Substitutions in a minibinder against a putative odorant-binding protein

The target is a putative odorant-binding protein from Triatominae.

Target sequence: MYLLCFIFTLICTFLSTNSTLVNKNLTKQELEDLEMTAMEECRIKFNIDEKIIDDYFNESTTLPVTQDFKCMLTCQDERLGYVNNQVINWDLMRVAQNIYYQDYDNVEKYVEVVDNCEKNGITENEDTCDISFQITECFRKQYIEQGLEW

Starting binder: ETVEELFNKLSPGQQKQIRLKMRRIVASDEDDEDEDEIIETLEMLGEALYIILKHGKEKGLTPQQKVEKLKKSKKVYKESKTPEEFEKKLLQ

Backbone model:
Amino acid sequence: MYLLCFIFTLICTFLSTNSTLVNKNLTKQELEDLEMTAMEECRIKFNIDEKIIDDYFNESTTLPVTQDFKCMLTCQDERLGYVNNQVINWDLMRVAQNIYYQDYDNVEKYVEVVDNCEKNGITENEDTCDISFQITECFRKQYIEQGLEW
Amino acid sequence: ETVEELFNKLSPGQQKQIRLKMRRIVASDEDDEDEDEIIETLEMLGEALYIILKHGKEKGLTPQQKVEKLKKSKKVYKESKTPEEFEKKLLQ
Repeated sequence: MYLLCFIFTLICTFLSTNSTLVNKNLTKQELEDLEMTAMEECRIKFNIDEKIIDDYFNESTTLPVTQDFKCMLTCQDERLGYVNNQVINWDLMRVAQNIYYQDYDNVEKYVEVVDNCEKNGITENEDTCDISFQITECFRKQYIEQGLEW
Repeated sequence: ETVEELFNKLSPGQQKQIRLKMRRIVASDEDDEDEDEIIETLEMLGEALYIILKHGKEKGLTPQQKVEKLKKSKKVYKESKTPEEFEKKLLQ
């Protein structure tokens, strides 16, 4: 029973709302479920191979740089509310970092990543798929520099 | 150690990678399975995850190798007659 409950939480989606949007009232589990669901939907939409997602989560590999992957990330961020019509919701990203890392002694370092990337991580350009890739690139660089696990 | 304790020692990226793979395994079966078959798949995945994490360190499994063993776990489970056979084949 305890083992089955744990496995159930890893696999099954526990959405308490019909919204795909991140908000301050989510538990860590609910936040992760929303993010994973949005990623899978956007992966299918842009026909992204599972291997690319494996590489994305593997800190030993470089970030994928294909246009389809960039569009997948933008699709995900738009579904979650982090990006809306090229406007980045940095406050919502800070909310998400506080929820996801709430049990870590160094949670403020994860929030500082958002602050640093807001200050100098993003350059506007005409590629509407590039905004979330730039955010992700900046986060990855900041995680490495701060000694944080990706 | 429990499977939960072993899982929680993994990096955030490894945890997400494993969760996504496990969710895809369950989703691939949902069209033709009833509640009892889904529960059996969940129980199998729990056992597979425990085996992979408990013994993966001793065998030097990379994060990618762990995910690949999860992907094949259902096939290995169906081909195995005993839990010992399942463990042995899964770790091959």

All structures and outcomes here come from prediction, not measurement.

1. The first variant makes Q17→E in binder helix 2, where the glutamine rests against target D54 and hydrogen-bonds to it. It ranks far worse than the starting design, which remains the incumbent. The binder can no longer be placed reliably on the target. The likely cause is that a hydrogen-bond donor has become a negative charge beside an aspartate.

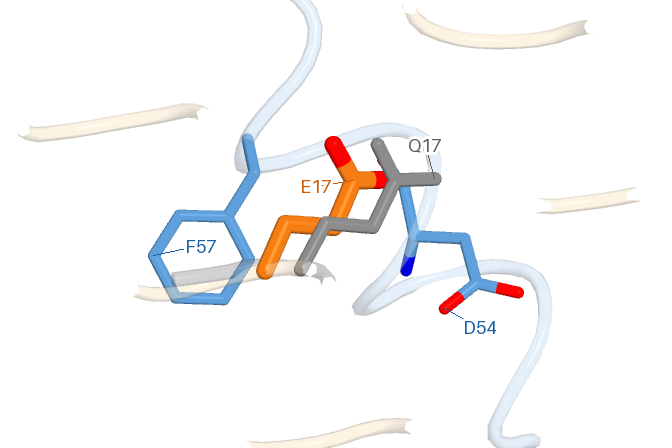
Binder Q17→E beside target D54 and F57, with the old side chain gray, the new one orange and target residues blue. Only one of the repeated predictions is pictured each time, with dashes for its possible hydrogen bonds; a bond that most other predictions lack is treated as absent in the text.

2. This variant combines M22→R, L42→N and Q64→R. Binder M22 in helix 2 lies against target I7, L10 and I11, binder L42 in helix 3 meets target L4 and I7, and binder Q64 in helix 4 grazes target K51. The combination ranks worse and is dropped. No dependable bound arrangement emerges. Polar groups probably suit the target's hydrophobic N-terminal helix poorly, though no single substitution can be blamed.

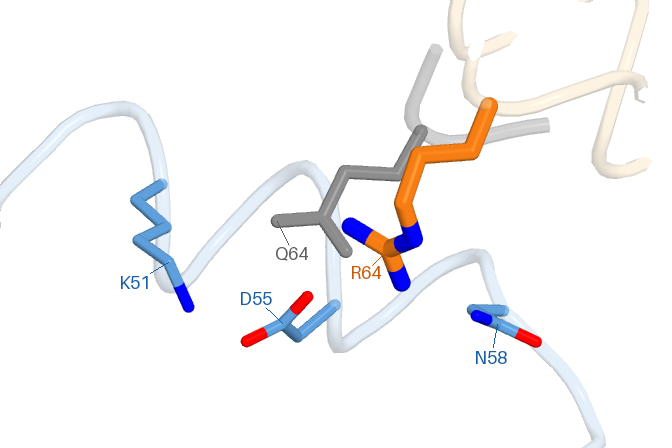
Binder Q64→R near target K51, D55 and N58.

3. Next come E4→K in helix 1 and L42→R and G46→F in helix 3. Binder E4 hydrogen-bonds to target Y2 and touches F6, binder L42 meets target L4 and I7, and binder G46 only brushes that isoleucine. The variant ranks about the same, so the incumbent stays. None of the new side chains holds a lasting contact. Binder V3 loses target L3 and F6, binder F7 also loses F6, and binder P12 gains target Y101. The lost contacts may contribute little, or the gain may offset them.

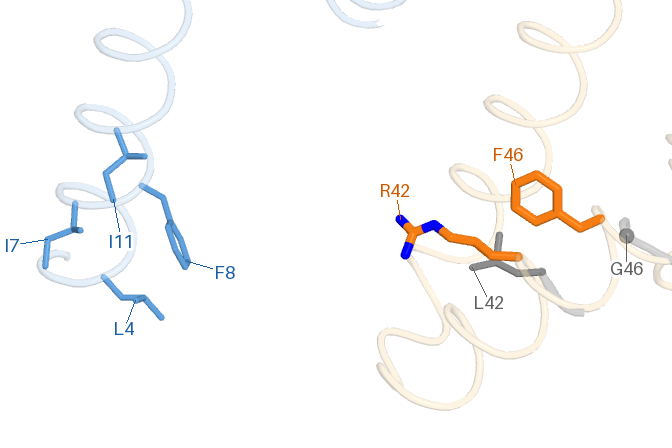
Binder L42→R and G46→F with target L4, I7, F8 and I11.

4. G13→N adds a side chain early in helix 2, where the glycine makes a main-chain hydrogen bond with the backbone of target W150. This ranks better and becomes the incumbent. The asparagine also bonds to that backbone and rests against target F57 and W150. Nearby, binder S11 gains a bond to the W150 backbone, binder P12 shifts from target E149 and W150 to Y100 and Y101, and binder K16 loses its packing against Y100. A small polar side chain plausibly fills space here while securing the target's C-terminus.

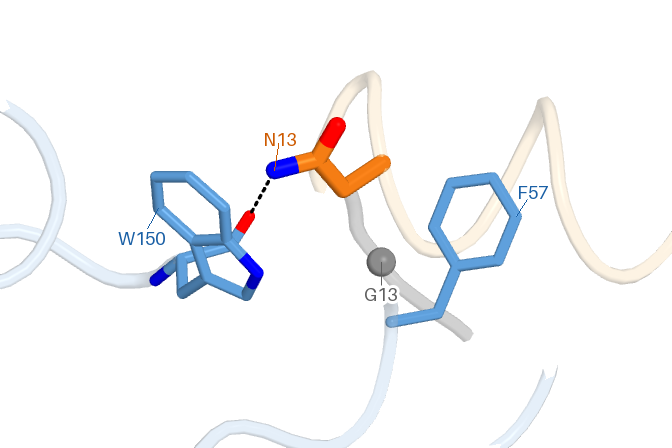
Binder G13→N beside target F57 and W150.

5. F7→Y, K21→R and L42→M are tried together. Binder F7 in helix 1 touches target F6 and L10, binder K21 in helix 2 forms salt bridges with target E50 and D54, and binder L42 touches target L4. The variant ranks better, and all three substitutions carry forward. The tyrosine keeps the same partners, the arginine pairs only with D54, and the methionine spreads across target L4, I7, F8 and I11, while binder M22 loses I7. Broader hydrophobic coverage or arginine's geometry could help, but this variant cannot separate them.

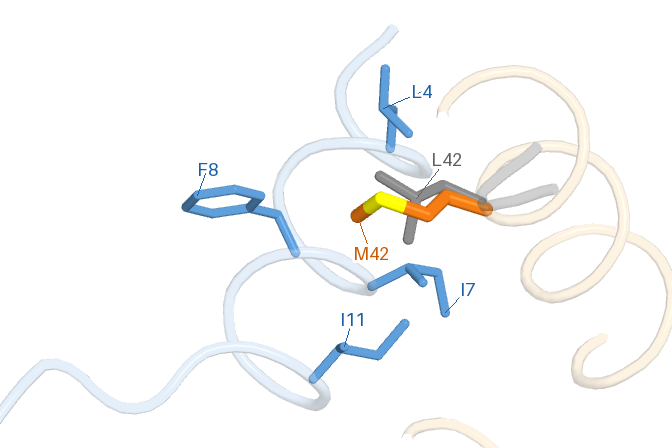
Binder L42→M with target L4, I7, F8 and I11.

6. The substitutions are P12→L, R19→L and G46→V. Binder P12 sits against target Y100 and Y101, and binder G46 skims target L3 and I7. Binder R19 in helix 2 bridges to target E32 and D33, bonds to the L10 backbone and touches L10 and M36. The result ranks far worse and is discarded. Both L12 and V46 of the binder add packing, but L19 lies against the acidic pair with no charge to offer, and binder N13 loses its bond to target W150. Removing the arginine is the likeliest cause, although it is not tested alone.

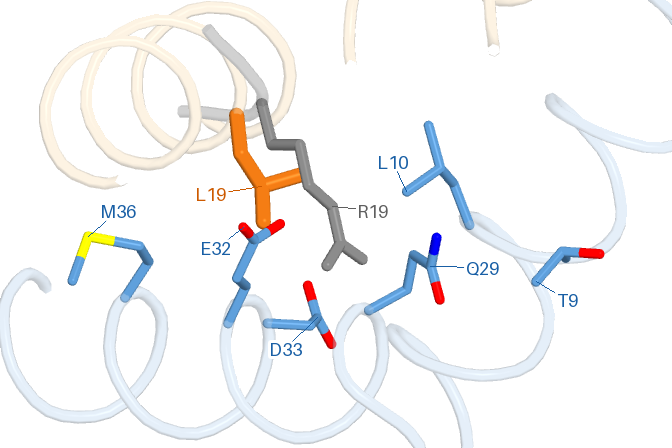
Binder R19→L among target T9, L10, Q29, E32, D33 and M36.

7. This variant carries P12→R, I39→K and Q64→P. Binder P12 contacts target Y100 and Y101, binder I39 in helix 3 just reaches target L4, and binder Q64 now rests on target N58. It ranks worse, leaving the incumbent in place. The arginine keeps the tyrosine contacts and adds a salt bridge to target E35 and hydrogen bonds to Y82, Q97 and Y101. The lysine touches L4 and the new proline retains N58. These contacts do not explain the decline; proline may destabilize helix 4.

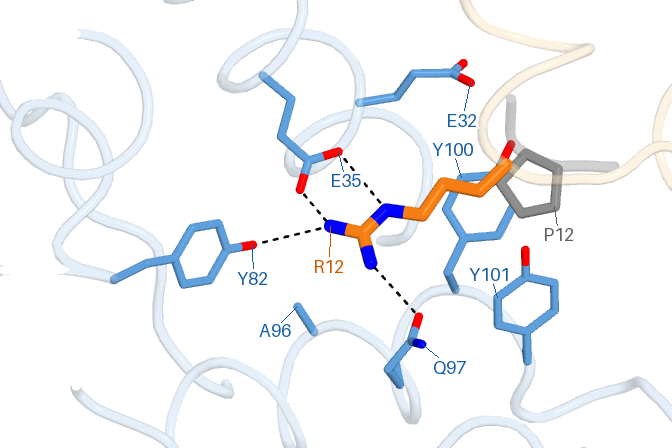
Binder P12→R with target E35, Y82, Q97, Y100 and Y101.

8. M42→L restores the original leucine in place of a methionine that contacts target L4, I7, F8 and I11. The ranking is essentially unchanged, and the incumbent keeps methionine. Leucine reaches only L4, while binder R21 gains a salt bridge to target E50. Methionine's wider coverage therefore seems unlikely to account for the improvement in variant 5 by itself.

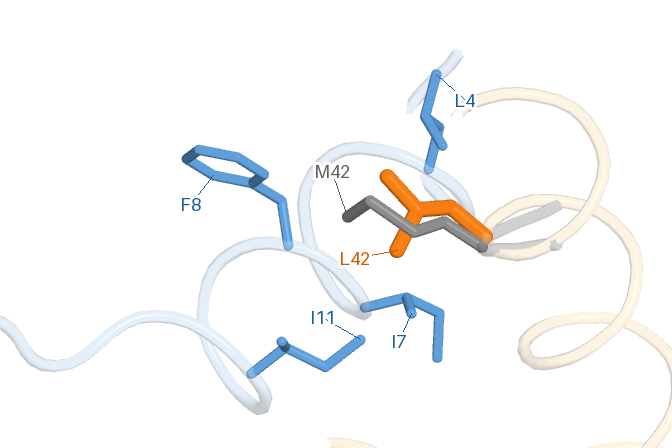
Binder M42→L with target L4, I7, F8 and I11.

9. Y7→F is combined with Q17→H and L20→W. Binder Y7 touches target F6 and L10, binder Q17 now leans on target F57, and binder L20 in helix 2 meets target M36 and F57. Ranking better, this variant takes over as the incumbent. The phenylalanine keeps the same neighbors, and the histidine hydrogen-bonds to target D54 while lying against D54 and F57. The tryptophan spans target M36, M39, E50 and I53 and hydrogen-bonds to E40. Both new rings in helix 2 offer a broad surface and an NH group, which probably suits this mixed hydrophobic and acidic patch.

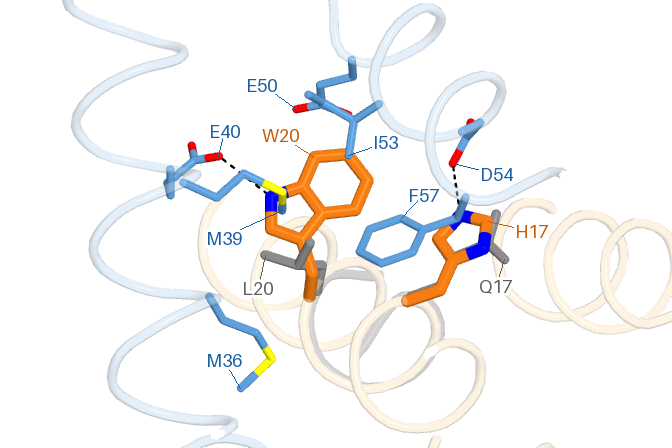
Binder L20→W and Q17→H among target M36, M39, E40, E50, I53, D54 and F57.

10. H17→L, W20→M and R21→A all fall in helix 2. The histidine bonds to target D54, the tryptophan bonds to target E40 beside M36 and M39, and the arginine pairs with target E50 and D54. The variant ranks far worse and is not kept. Leucine still touches target D54 and F57, and methionine covers target M36, M39, I53 and F57, but alanine has no persistent partner. Much of the packing survives, so the combined loss of polar bonds to the acids is the probable cost, despite a new salt bridge from binder R24 to target E50.

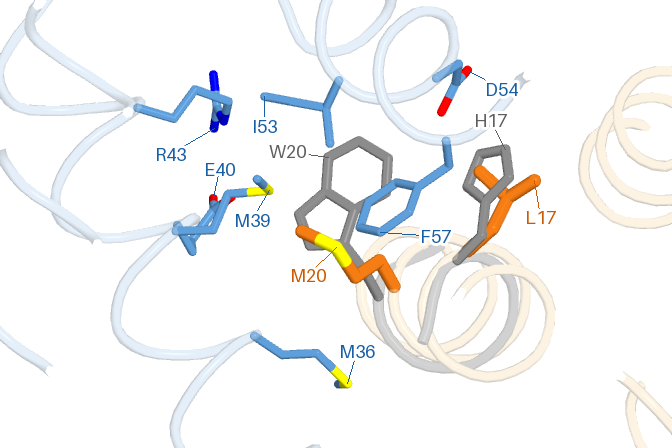
Binder W20→M and H17→L with target M36, M39, E40, I53, D54 and F57.

11. P12→R is now made alone, replacing the proline that lies against target Y100 and Y101. It ranks about level with the incumbent, so proline stays. The arginine touches and hydrogen-bonds to those tyrosines and pairs with target E35. The cost of ordering and desolvating a long side chain may cancel these gains. The result also suggests that the other substitutions caused the decline in variant 7, though the background differs.

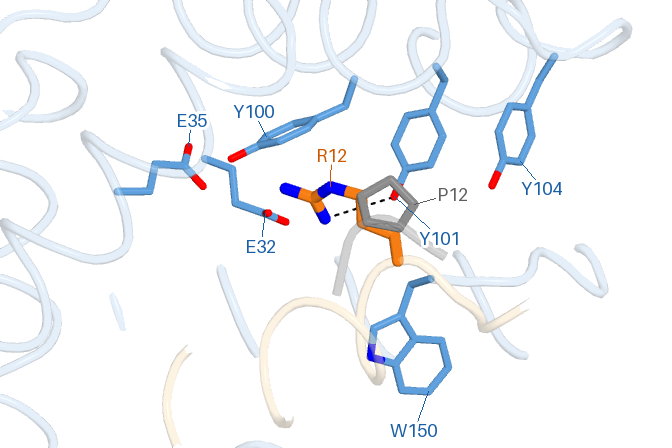
Binder P12→R near target E32, E35, Y100 and Y101.

12. The next variant makes K16→I, W20→L and M22→L in helix 2. The lysine pairs with target E35 and touches E32, M36, F57 and Y100. The tryptophan covers target M36, M39, E50 and I53 and bonds to E40, and the methionine meets target I7, L10 and I11. This set ranks worse, and the incumbent stands. Isoleucine keeps the lysine's packing without its salt bridge, binder L20 reaches only target M36 and F57, and binder L22 misses target I7. Lost bonds to acids and reduced coverage may both contribute.

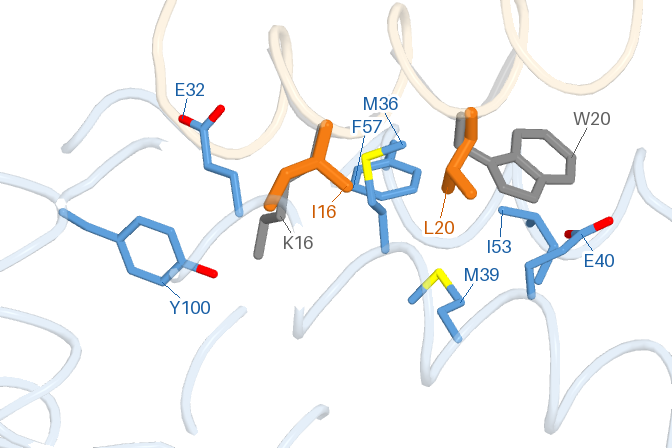
Binder W20→L and K16→I with target E32, M36, M39, E40, I53, F57 and Y100.

13. H17→M replaces the ring that hydrogen-bonds to target D54 and rests on F57. The substitution ranks worse and is dropped. Methionine contacts target F57 and N58 and leaves D54, while the hydrogen bonds from binder W20 to target E40 and from binder S11 to target W150 also disappear. Histidine appears to help seat helix 2 in a way that this nonpolar side chain cannot.

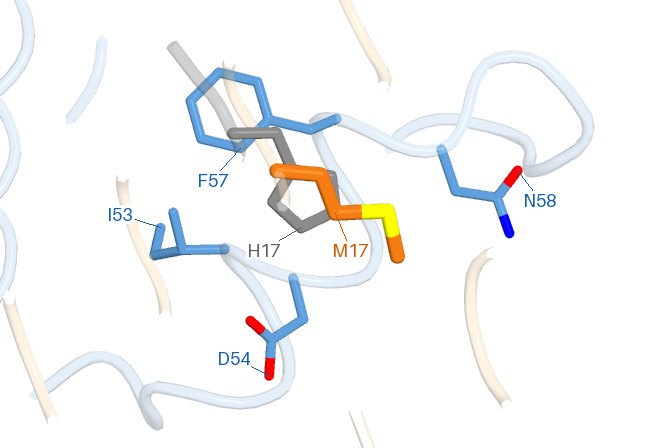
Binder H17→M beside target I53, D54, F57 and N58.

14. E4→F, Q15→K and L49→F alter helices 1, 2 and 3, respectively. The glutamate touches target F6, the glutamine grazes target K28 and E32, and the leucine brushes target I7 and L10. The variant ranks much the same and is not adopted. Both phenylalanines lie against target F6, and the lysine finds no stable partner. Extra aromatic surface along this target helix apparently adds little.

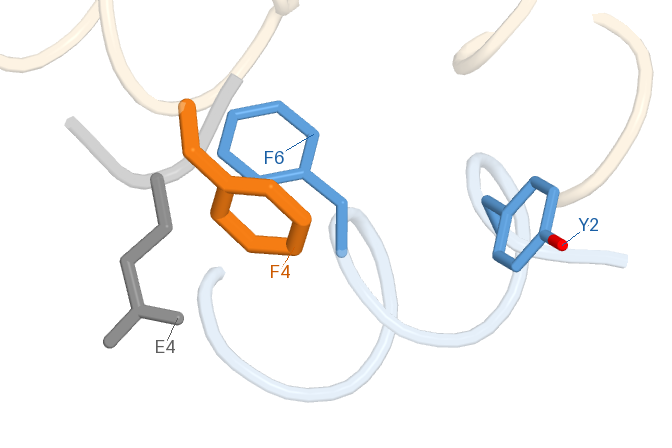
Binder E4→F near target Y2 and F6.

15. R21→K accompanies M42→W and E43→T. The arginine pairs with target E50 and D54, while in helix 3 the methionine touches target F8 and I11 and the glutamate touches target L4. The ranking hardly moves, and the incumbent is retained. Lysine keeps only the D54 bridge, tryptophan adds target C12, and threonine scarcely reaches L4. Binder K71 also loses its bridge to target D54. Position 42 again looks tolerant of different side chains.

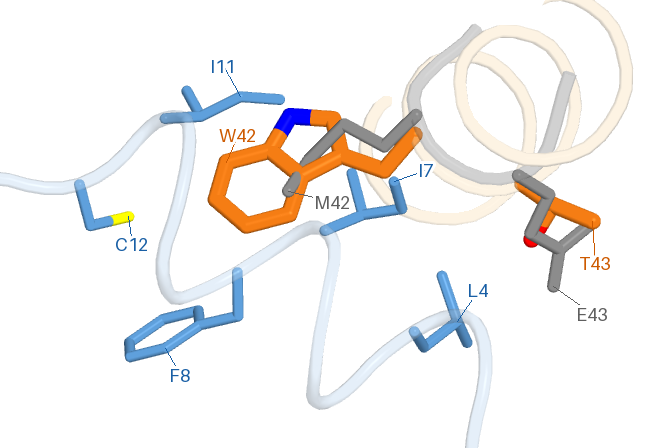
Binder M42→W and E43→T with target L4, I7, F8, I11 and C12.

The best design overall is variant 9, which ranks far better than the start and has a confidently predicted interface. It carries G13→N, Q17→H, L20→W, K21→R and L42→M.

Final binder: ETVEELFNKLSPNQQKHIRWRMRRIVASDEDDEDEDEIIETMEMLGEALYIILKHGKEKGLTPQQKVEKLKKSKKVYKESKTPEEFEKKLLQ

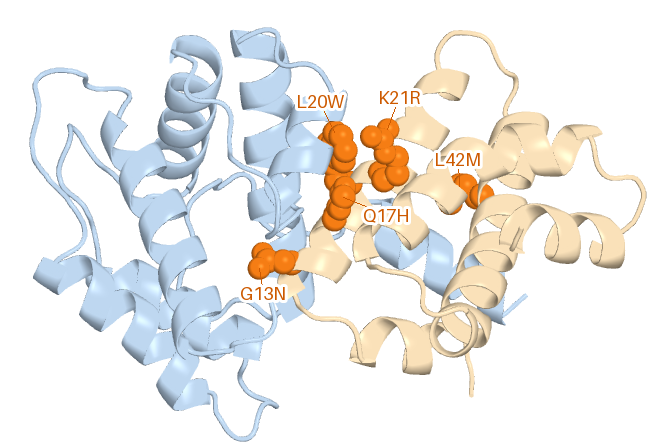
The whole final complex, with the target pale blue, the binder pale orange and side chains that differ from the start as orange spheres.

The predictions favor a binder whose helix 2 answers the target's acids while covering the hydrophobic residues between them. Positive side chains suit binder positions 16, 19, 21, 23 and 24, facing target E32, D33, E35, E40, E50 and D54, although none is varied alone and the last two are never changed. Single substitutions support asparagine over glycine at 13, beside target W150, and histidine over methionine at 17, beside target D54. Combined substitutions point to a large ring with a hydrogen-bond donor at 20, as tryptophan provides.

Hydrophobic binder residues at 7, 22 and 26 cover the target's N-terminal helix in the models, but added packing from 42 or 49 brings no clear predicted benefit, nor do extra polar bonds from 12. The predictions disfavor an acid at 17, nonpolar replacements for the helix 2 residues that bond to target acids and, less certainly, a charge at 22 or a proline at 64.